# Replacements in a minibinder modeled against a YdhG-like protein

A loop tryptophan is the most distinctive residue of this site on the YdhG-like domain-containing protein from Lactobacillaceae. Around it lie aromatic and basic side chains from strands and loops.

Target sequence: MPSRVKVTDTNDYINKAAIAAQPILSTLAQLITSELLDFTAKIKWNLPFYEHDKQYVSIAAYQAHVSLSISADLDDATLTAAKTAGYATGQKRLNIGLDQPVPVALVRQVLQLIA

Starting binder, a helical chain of 65 residues: DDEEELEDMIEDILAYYRNGKTPPYEIYREARRLIRRYRREPKSREVERAVDMLRDILDAIEEEE

Folding the sequences together gives this model.
């Protein structure tokens, strides 16, 4: 079992992430704070979280991608937009490969589902 | 308690990735078992958030391979 290295805030998480993930994570954090003005940043489960009332968004880096996860299901329009633009999705999640650009318009669309 | 069990699993899975590793298959099986256990009963909002996040993490990981 590998040790749990605790992070203190979003910047600490980003600085400890893989080099390739850092610009993606930074861009996502910037978009979250600019689009979701009433959300409060925190660390939950050793991940960056942004919360307001019942809604949340979190970002996480994996081996081949970064995920943007929200508290609501992606709607059909957002799923179609992601597929057309070449980005993988889950029920409540958008994935950005470490070799893909951050799809700013698509990210904003996802964030507006919980705004 | 239930929330702590889910939180420990989430943090354990993510700790593998922070150390450049992949969780063993048994960890994935245990995580899926916890998800099934907690989906069918009344639960606190925090347990619901933890179940949703654990499921999302597992799905995100599986999409890599």
């Amino acid at each position: 079992m590998p040790s749990r290295v605790k992070v203190t805030d979003t910047n600490d998480y980003i600085n400890k992430a893989a080099i390739a993930a850092q610009p993606i994570l930074s861009t996502l954090a910037q978009l979250i704070t600019s689009e979701l003005l009433d959300f409060t940043a925190k660390i939950k489960w050793n991940l960056p979280f942004y919360e307001h009332d019942k809604q949340y968004v979190s970002i996480a880096a994996y081996q081949a991608h970064v995920s943007l996860s929200i508290s609501a299901d992606l709607d059909d329009a957002t799923l179609t937009a992601a597929k057309t633009a070449g980005y993988a999705t889950g029920q409540k999640r958008l994935n950005i490969g470490l070799d893909q650009p951050v799809p700013v318009a698509l990210v904003r669309q996802v964030l507006q589902l919980i705004a | 308690d239930d929330e702590e069990e889910l939180e420990d699993m989430i943090e354990d899975i993510l700790a593998y990735y922070r150390n450049g590793k992949t969780p063993p298959y048994e960890i994935y099986r245990e995580a899926r078992r916890l998800i099934r256990r907690y989906r069918r009963e009344p639960k606190s909002r925090e347990v619901e958030r933890a179940v949703d996040m654990l499921r999302d993490i597992l799905d995100a990981i599986e999409e890599e391979e």

All structures and binding effects here were computed, and none has been tested by experiment. Each candidate was made from, and compared with, the best design so far, called the reference. Residues belong to the binder unless assigned to the target.

## 1. E7I+I10M+D52S

E7 and I10 in helix 1 rested against target W45, while D52 in helix 3 grazed target Y56 and K92. The combination was predicted to be harmful and was dropped. No reliable binding arrangement emerged, leaving the cause unresolved.

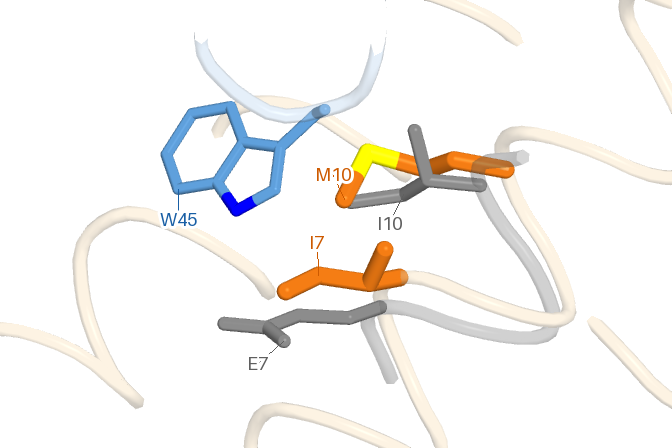
E7I and I10M beside target W45, with old side chains gray, new ones orange and target residues blue. Here and below, any dashes link polar atoms that lie close in one sampled model; the text counts only contacts that most of the models share.

## 2. I57P+A60S+I61L

These helix 3 positions all contacted target Y62, and A60 also met target R93. Modeling predicted a very harmful effect, and the candidate was rejected. Its placement was uncertain; proline, lacking a backbone NH, may have disrupted the helix.

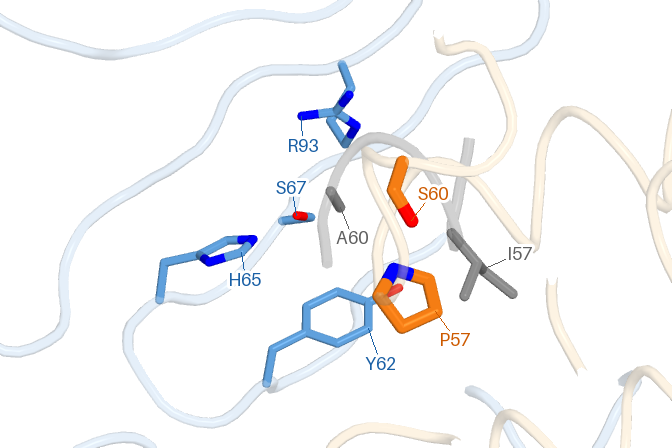
A60S and I57P, overlaid on the earlier pose, near target Y62, H65 and R93.

## 3. I10F+N19Q

I10 lay against target W45, and N19 touched target P2 while hydrogen-bonding to the backbone of target S3. The pair was discarded as very harmful to predicted binding. No dependable complex formed; either larger side chain may have fitted poorly.

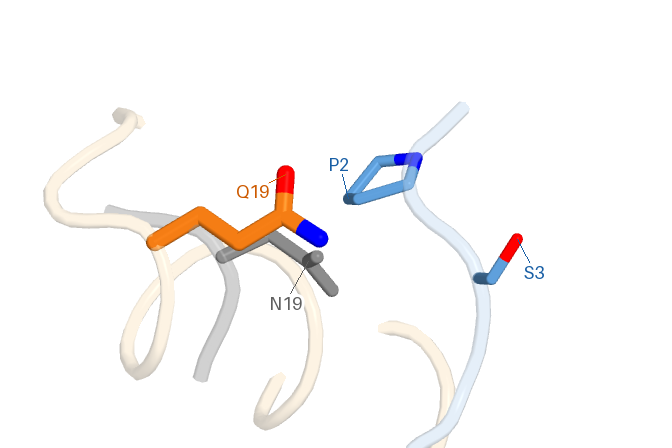
N19Q near target P2 and S3.

## 4. E46Y+D59E

In helix 3, E46 formed a salt bridge with target K44, and D59 brushed target R93. Together the replacements were predicted to be very harmful and were not kept. The binder's position became uncertain, possibly because tyrosine could not preserve the charge pair.

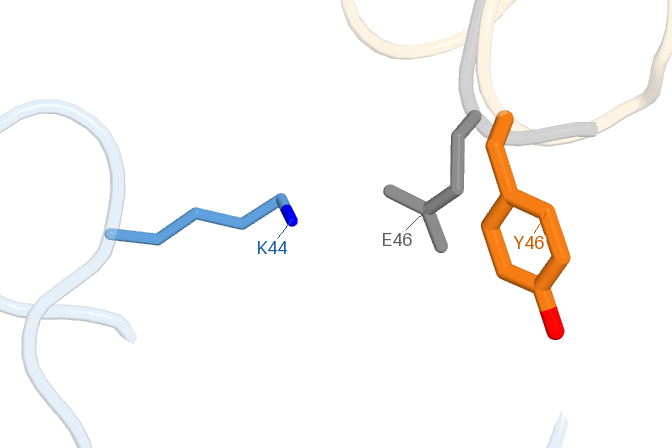
E46Y, overlaid on the earlier pose, beside target K44.

## 5. N19G+A50R

N19 contacted target P2 and S3, and the small A50 sat against target W45. This candidate was set aside with a very harmful predicted effect. It could not be placed reliably. Arginine may have crowded the tryptophan, or glycine loosened the end of helix 1.

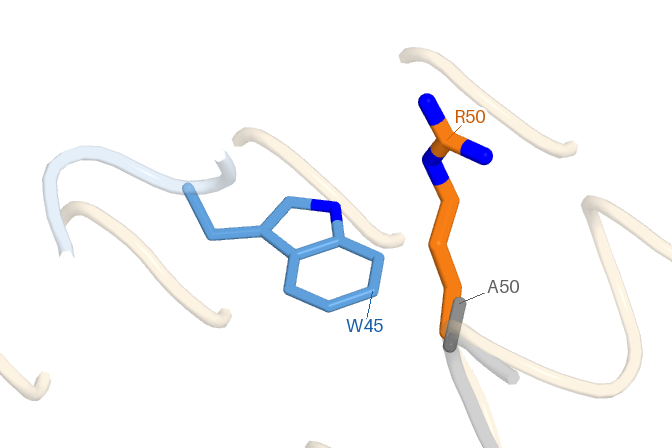
A50R beside target W45.

## 6. D12E+D56Y+I61Y

D12 touched target M1 and paired with target R4. D56 hydrogen-bonded to target S69 and paired with target R93, while I61 met target Y62. The prediction was very harmful, so the starting design remained the reference. No trustworthy complex was obtained; removing the acid facing target R93 was one plausible cause.

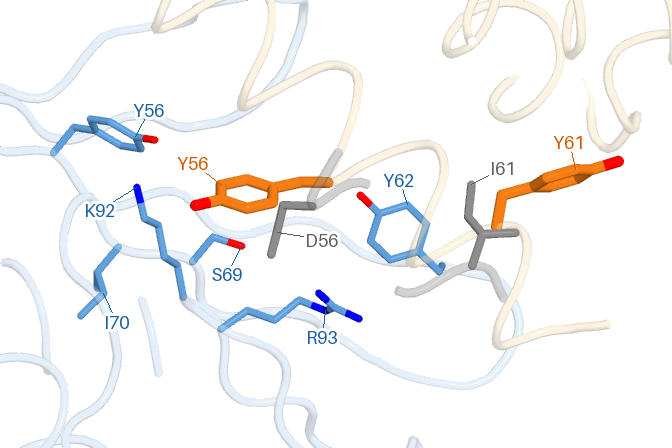
D56Y and I61Y near target Y62, S69 and R93.

## 7. E7D

E7 leaned on target W45 without hydrogen-bonding to it. Shortening it was predicted to be helpful, and the candidate became the reference. D7 kept the contact and added a hydrogen bond, suggesting that the shorter chain positioned its oxygen better for the indole NH. E3 also gained a salt bridge with target K44, although A50 lost contact with target W45.

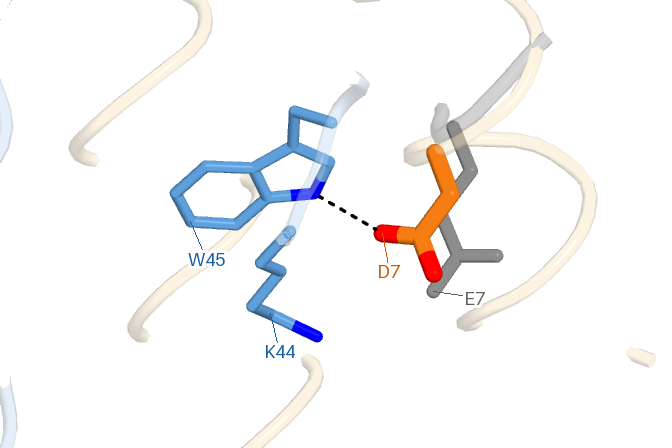
E7D near target K44 and W45.

## 8. E11P+R45E+I61L

E11 touched target W45 and formed a salt bridge with target R4. R45 contacted target K54 and the backbone of target D53, and I61 met target Y62. The set was predicted to be harmful and was abandoned. The new residues kept their packing, but the salt bridge and backbone hydrogen bond disappeared. These losses, or proline straining helix 1, could have outweighed a new pairing of D52 with target K92.

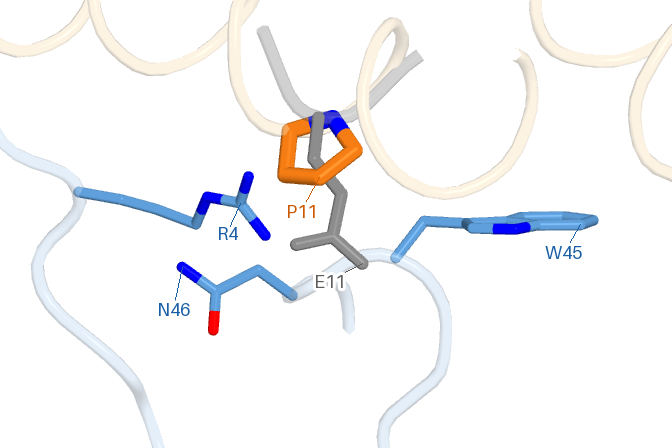
E11P near target R4, W45 and N46.

## 9. K21E+R49I

The loop residue K21 had no stable target contact; R49 paired with target E51 and lay against target Y56. Predicted to be harmless but no better, the candidate was not adopted. E21 made a backbone hydrogen bond with target Q63, and I49 touched target W45 and Y56, perhaps offsetting the lost salt bridge.

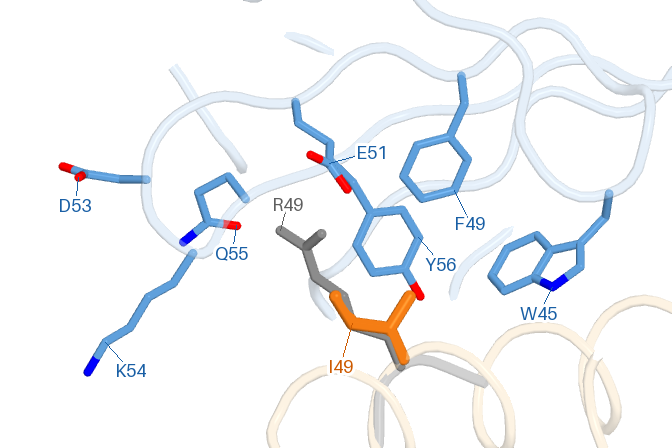
R49I near target W45, E51 and Y56.

## 10. D12N+R18E+R49I

D12 touched target M1 and paired with target R4, R18 grazed target Y13, N46 and L47, and R49 contacted target E51 and Y56. This combination was predicted to be helpful and was carried forward. N12 gave up its salt bridge, E18 formed one with target R4, and I49 met target W45 and Y56. Reversing the charge near target R4 plausibly contributed, but no replacement was tested alone.

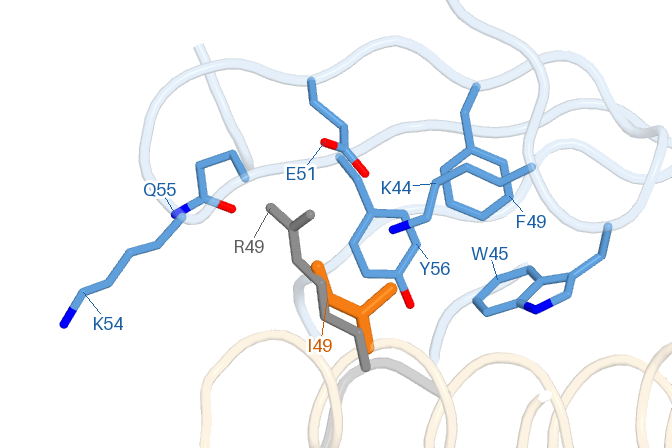
R49I near target W45, F49, E51 and Y56.

## 11. D59E

D59 made only marginal contact with target R93. Lengthening it was predicted to be harmless, with no gain, and the reference stood. E59 formed a salt bridge with that arginine, which may have added little because D56 and E63 were already nearby.

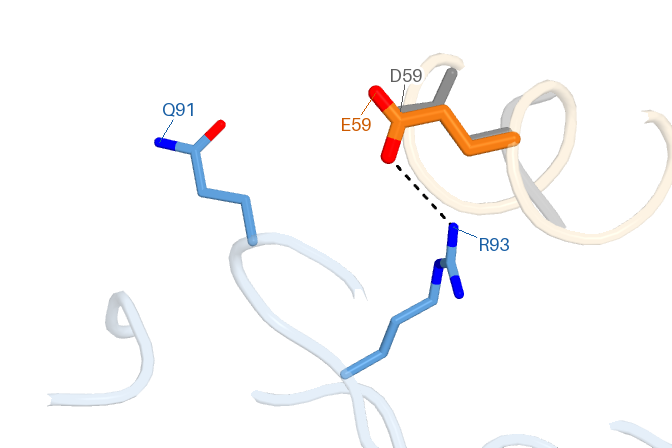
D59E near target Q91 and R93.

## 12. D59H

The same aspartate, at the fringe of target R93, became histidine. The predicted effect was neutral, and D59 stayed. H59 also only skimmed the arginine, suggesting that this position did not need a negative charge.

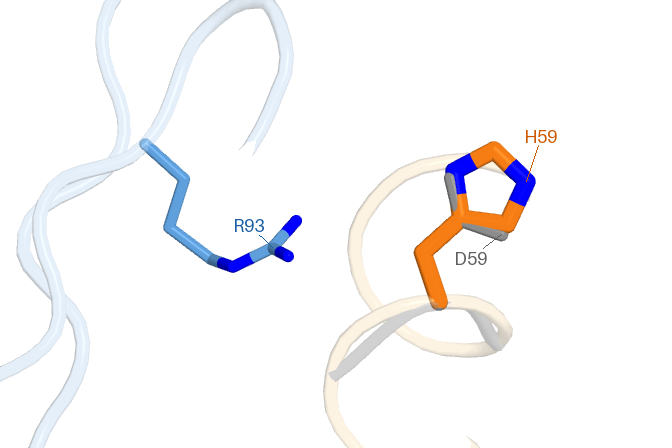
D59H beside target R93.

## 13. D7S

D7 touched and hydrogen-bonded to target W45. Serine was predicted to be harmless without improving matters, so aspartate was retained. S7 preserved both interactions, implying that a short hydrogen-bonding side chain mattered more than charge.

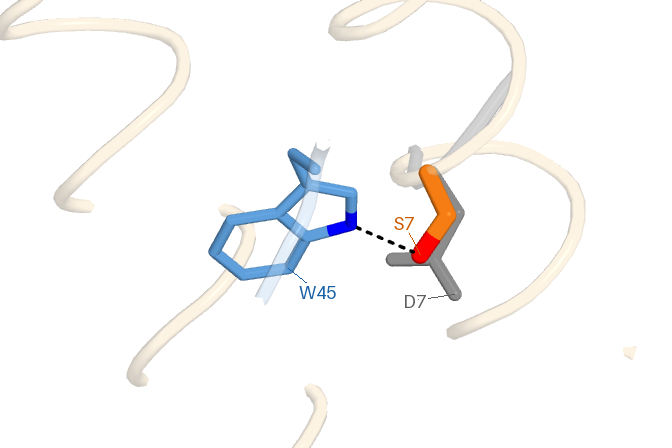
D7S beside target W45.

## 14. R55Q

R55 in helix 3 hydrogen-bonded to target Q91. Its replacement was harmless in the prediction, but offered no advantage and was not kept. Q55 had no persistent contact, so the original bond probably contributed little.

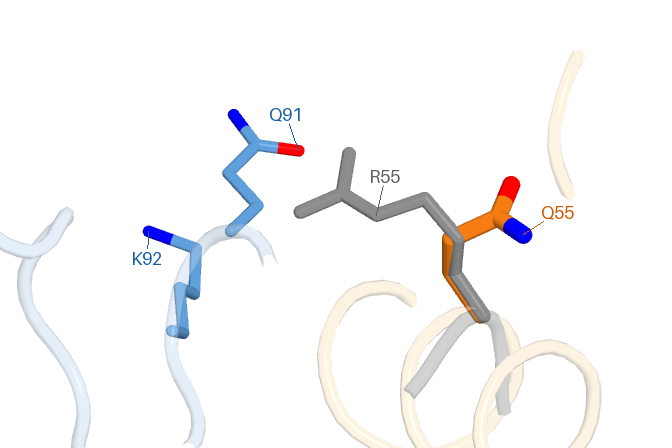
R55Q near target Q91 and K92.

## 15. E11Y+K21E

E11 formed salt bridges with target R4 and K6 and touched target W45; K21 lay at the edge of target P2. The pair, predicted to be helpful, gave the new reference. Y11 rested against target R4 and W45, while E21 remained peripheral. An aromatic ring suits both guanidinium and indole groups, making tyrosine the likelier contributor, although it was not isolated.

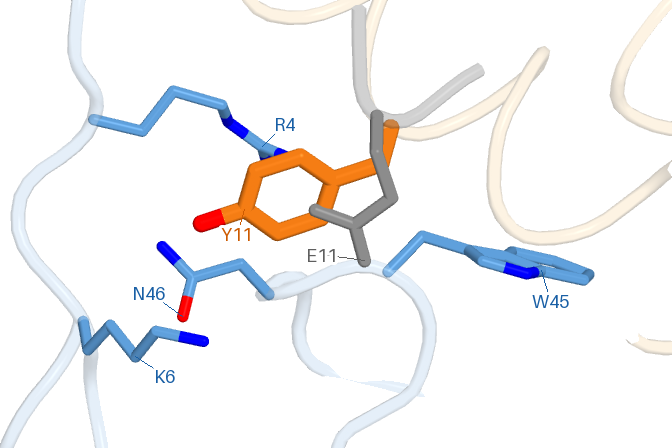
E11Y near target R4, K6 and W45.

## 16. M53F

M53 in helix 3 lay against target W45 and F49. Phenylalanine was predicted to be helpful and was adopted. F53 kept those partners and reached target L47 and Y56, so its broad ring probably filled this hydrophobic patch more completely. Nearby, D52 gained a hydrogen bond with target Y56, and E48 paired with target K54.

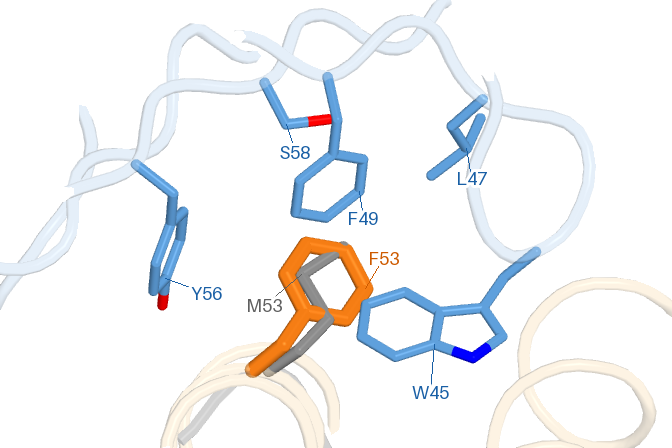
M53F among target W45, L47, F49 and Y56.

## 17. Y16K+I49V+I57L

Y16 covered target M1 and P2, I49 touched target Y56, and I57 brushed target Y62. The replacements were predicted to be very harmful and were rejected. V49 contacted target W45 and Y56, but K16 and L57 had no lasting partners, and N12 and A15 lost target M1. A looser hold on the target's N-terminus was a plausible cause, though the three effects could not be separated.

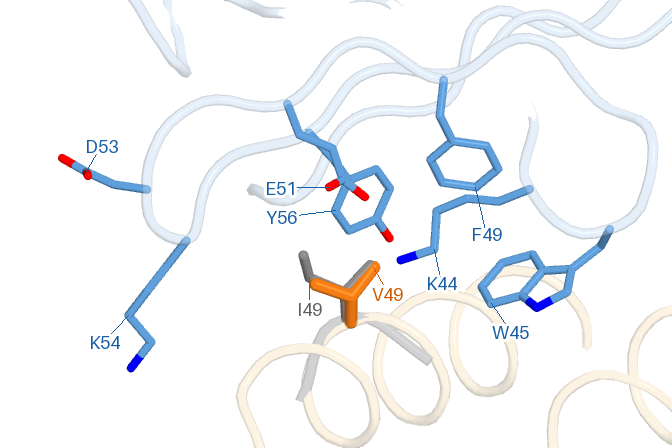
I49V near target W45, F49 and Y56.

## 18. Y17L+K43R

Y17 rested on target Y62, and K43, in a loop, had no regular partner. The pair was predicted to be harmless but brought no benefit, leaving the reference unchanged. L17 kept the contact and R43 remained unengaged, suggesting that aliphatic packing sufficed at position 17.

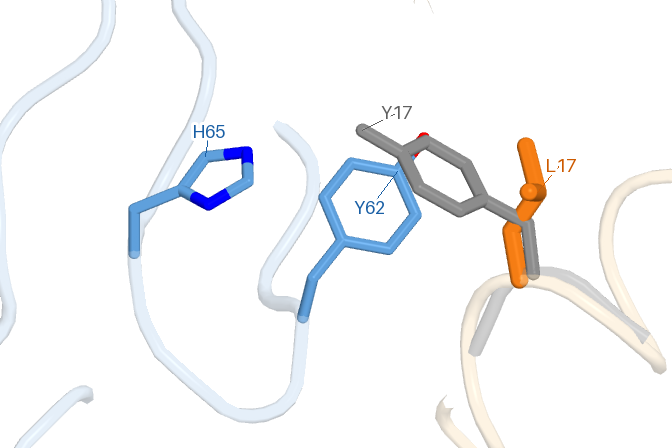
Y17L near target Y62 and H65.

## Final design and what the target favors

The best design was candidate 16, carrying E7D+E11Y+D12N+R18E+K21E+R49I+M53F. Its predicted binding was far better than that of the starting design, and its interface was modeled with confidence.

Final sequence: DDEEELDDMIYNILAYYENGETPPYEIYREARRLIRRYRREPKSREVEIAVDFLRDILDAIEEEE

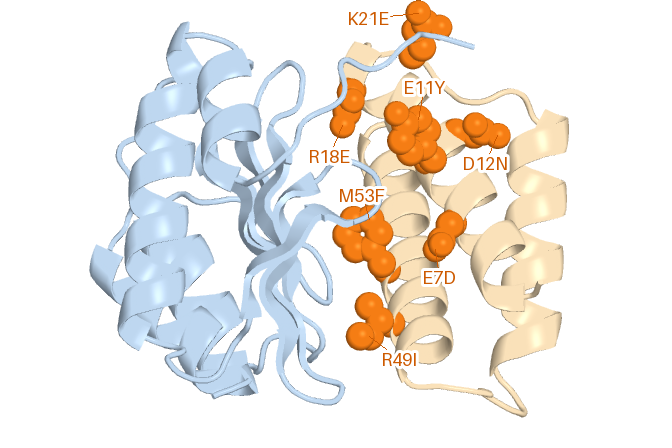
The final complex, with the target pale blue, the binder pale orange and side chains that differ from the start as orange spheres.

The predictions favored a binder that surrounded target W45 from helices 1 and 3. The clearest preferences were a short hydrogen-bonding residue at position 7 and phenylalanine at 53, spanning target W45, L47, F49 and Y56. With less direct support, they favored tyrosine at 11 between target R4 and W45, and nonpolar packing from I10, L14, I49 and A50. A15 and Y16 covered the target's N-terminus, and tyrosine or leucine at 17 met target Y62.

Acidic residues complemented the basic rim in the final model: E18 faced target R4, E46 target K44, E48 target K54, D52 target K92, and D56 and E63 target R93. Positions 55 and 59 tolerated the replacements tried, and an extra salt bridge did not guarantee a predicted gain.

The predictions argued against proline within the helices, bulkier residues at 10 and 50, tyrosine in place of the acids at 46 and 56, and lysine at 16. These cautions remain tentative, because each came from a candidate with several replacements.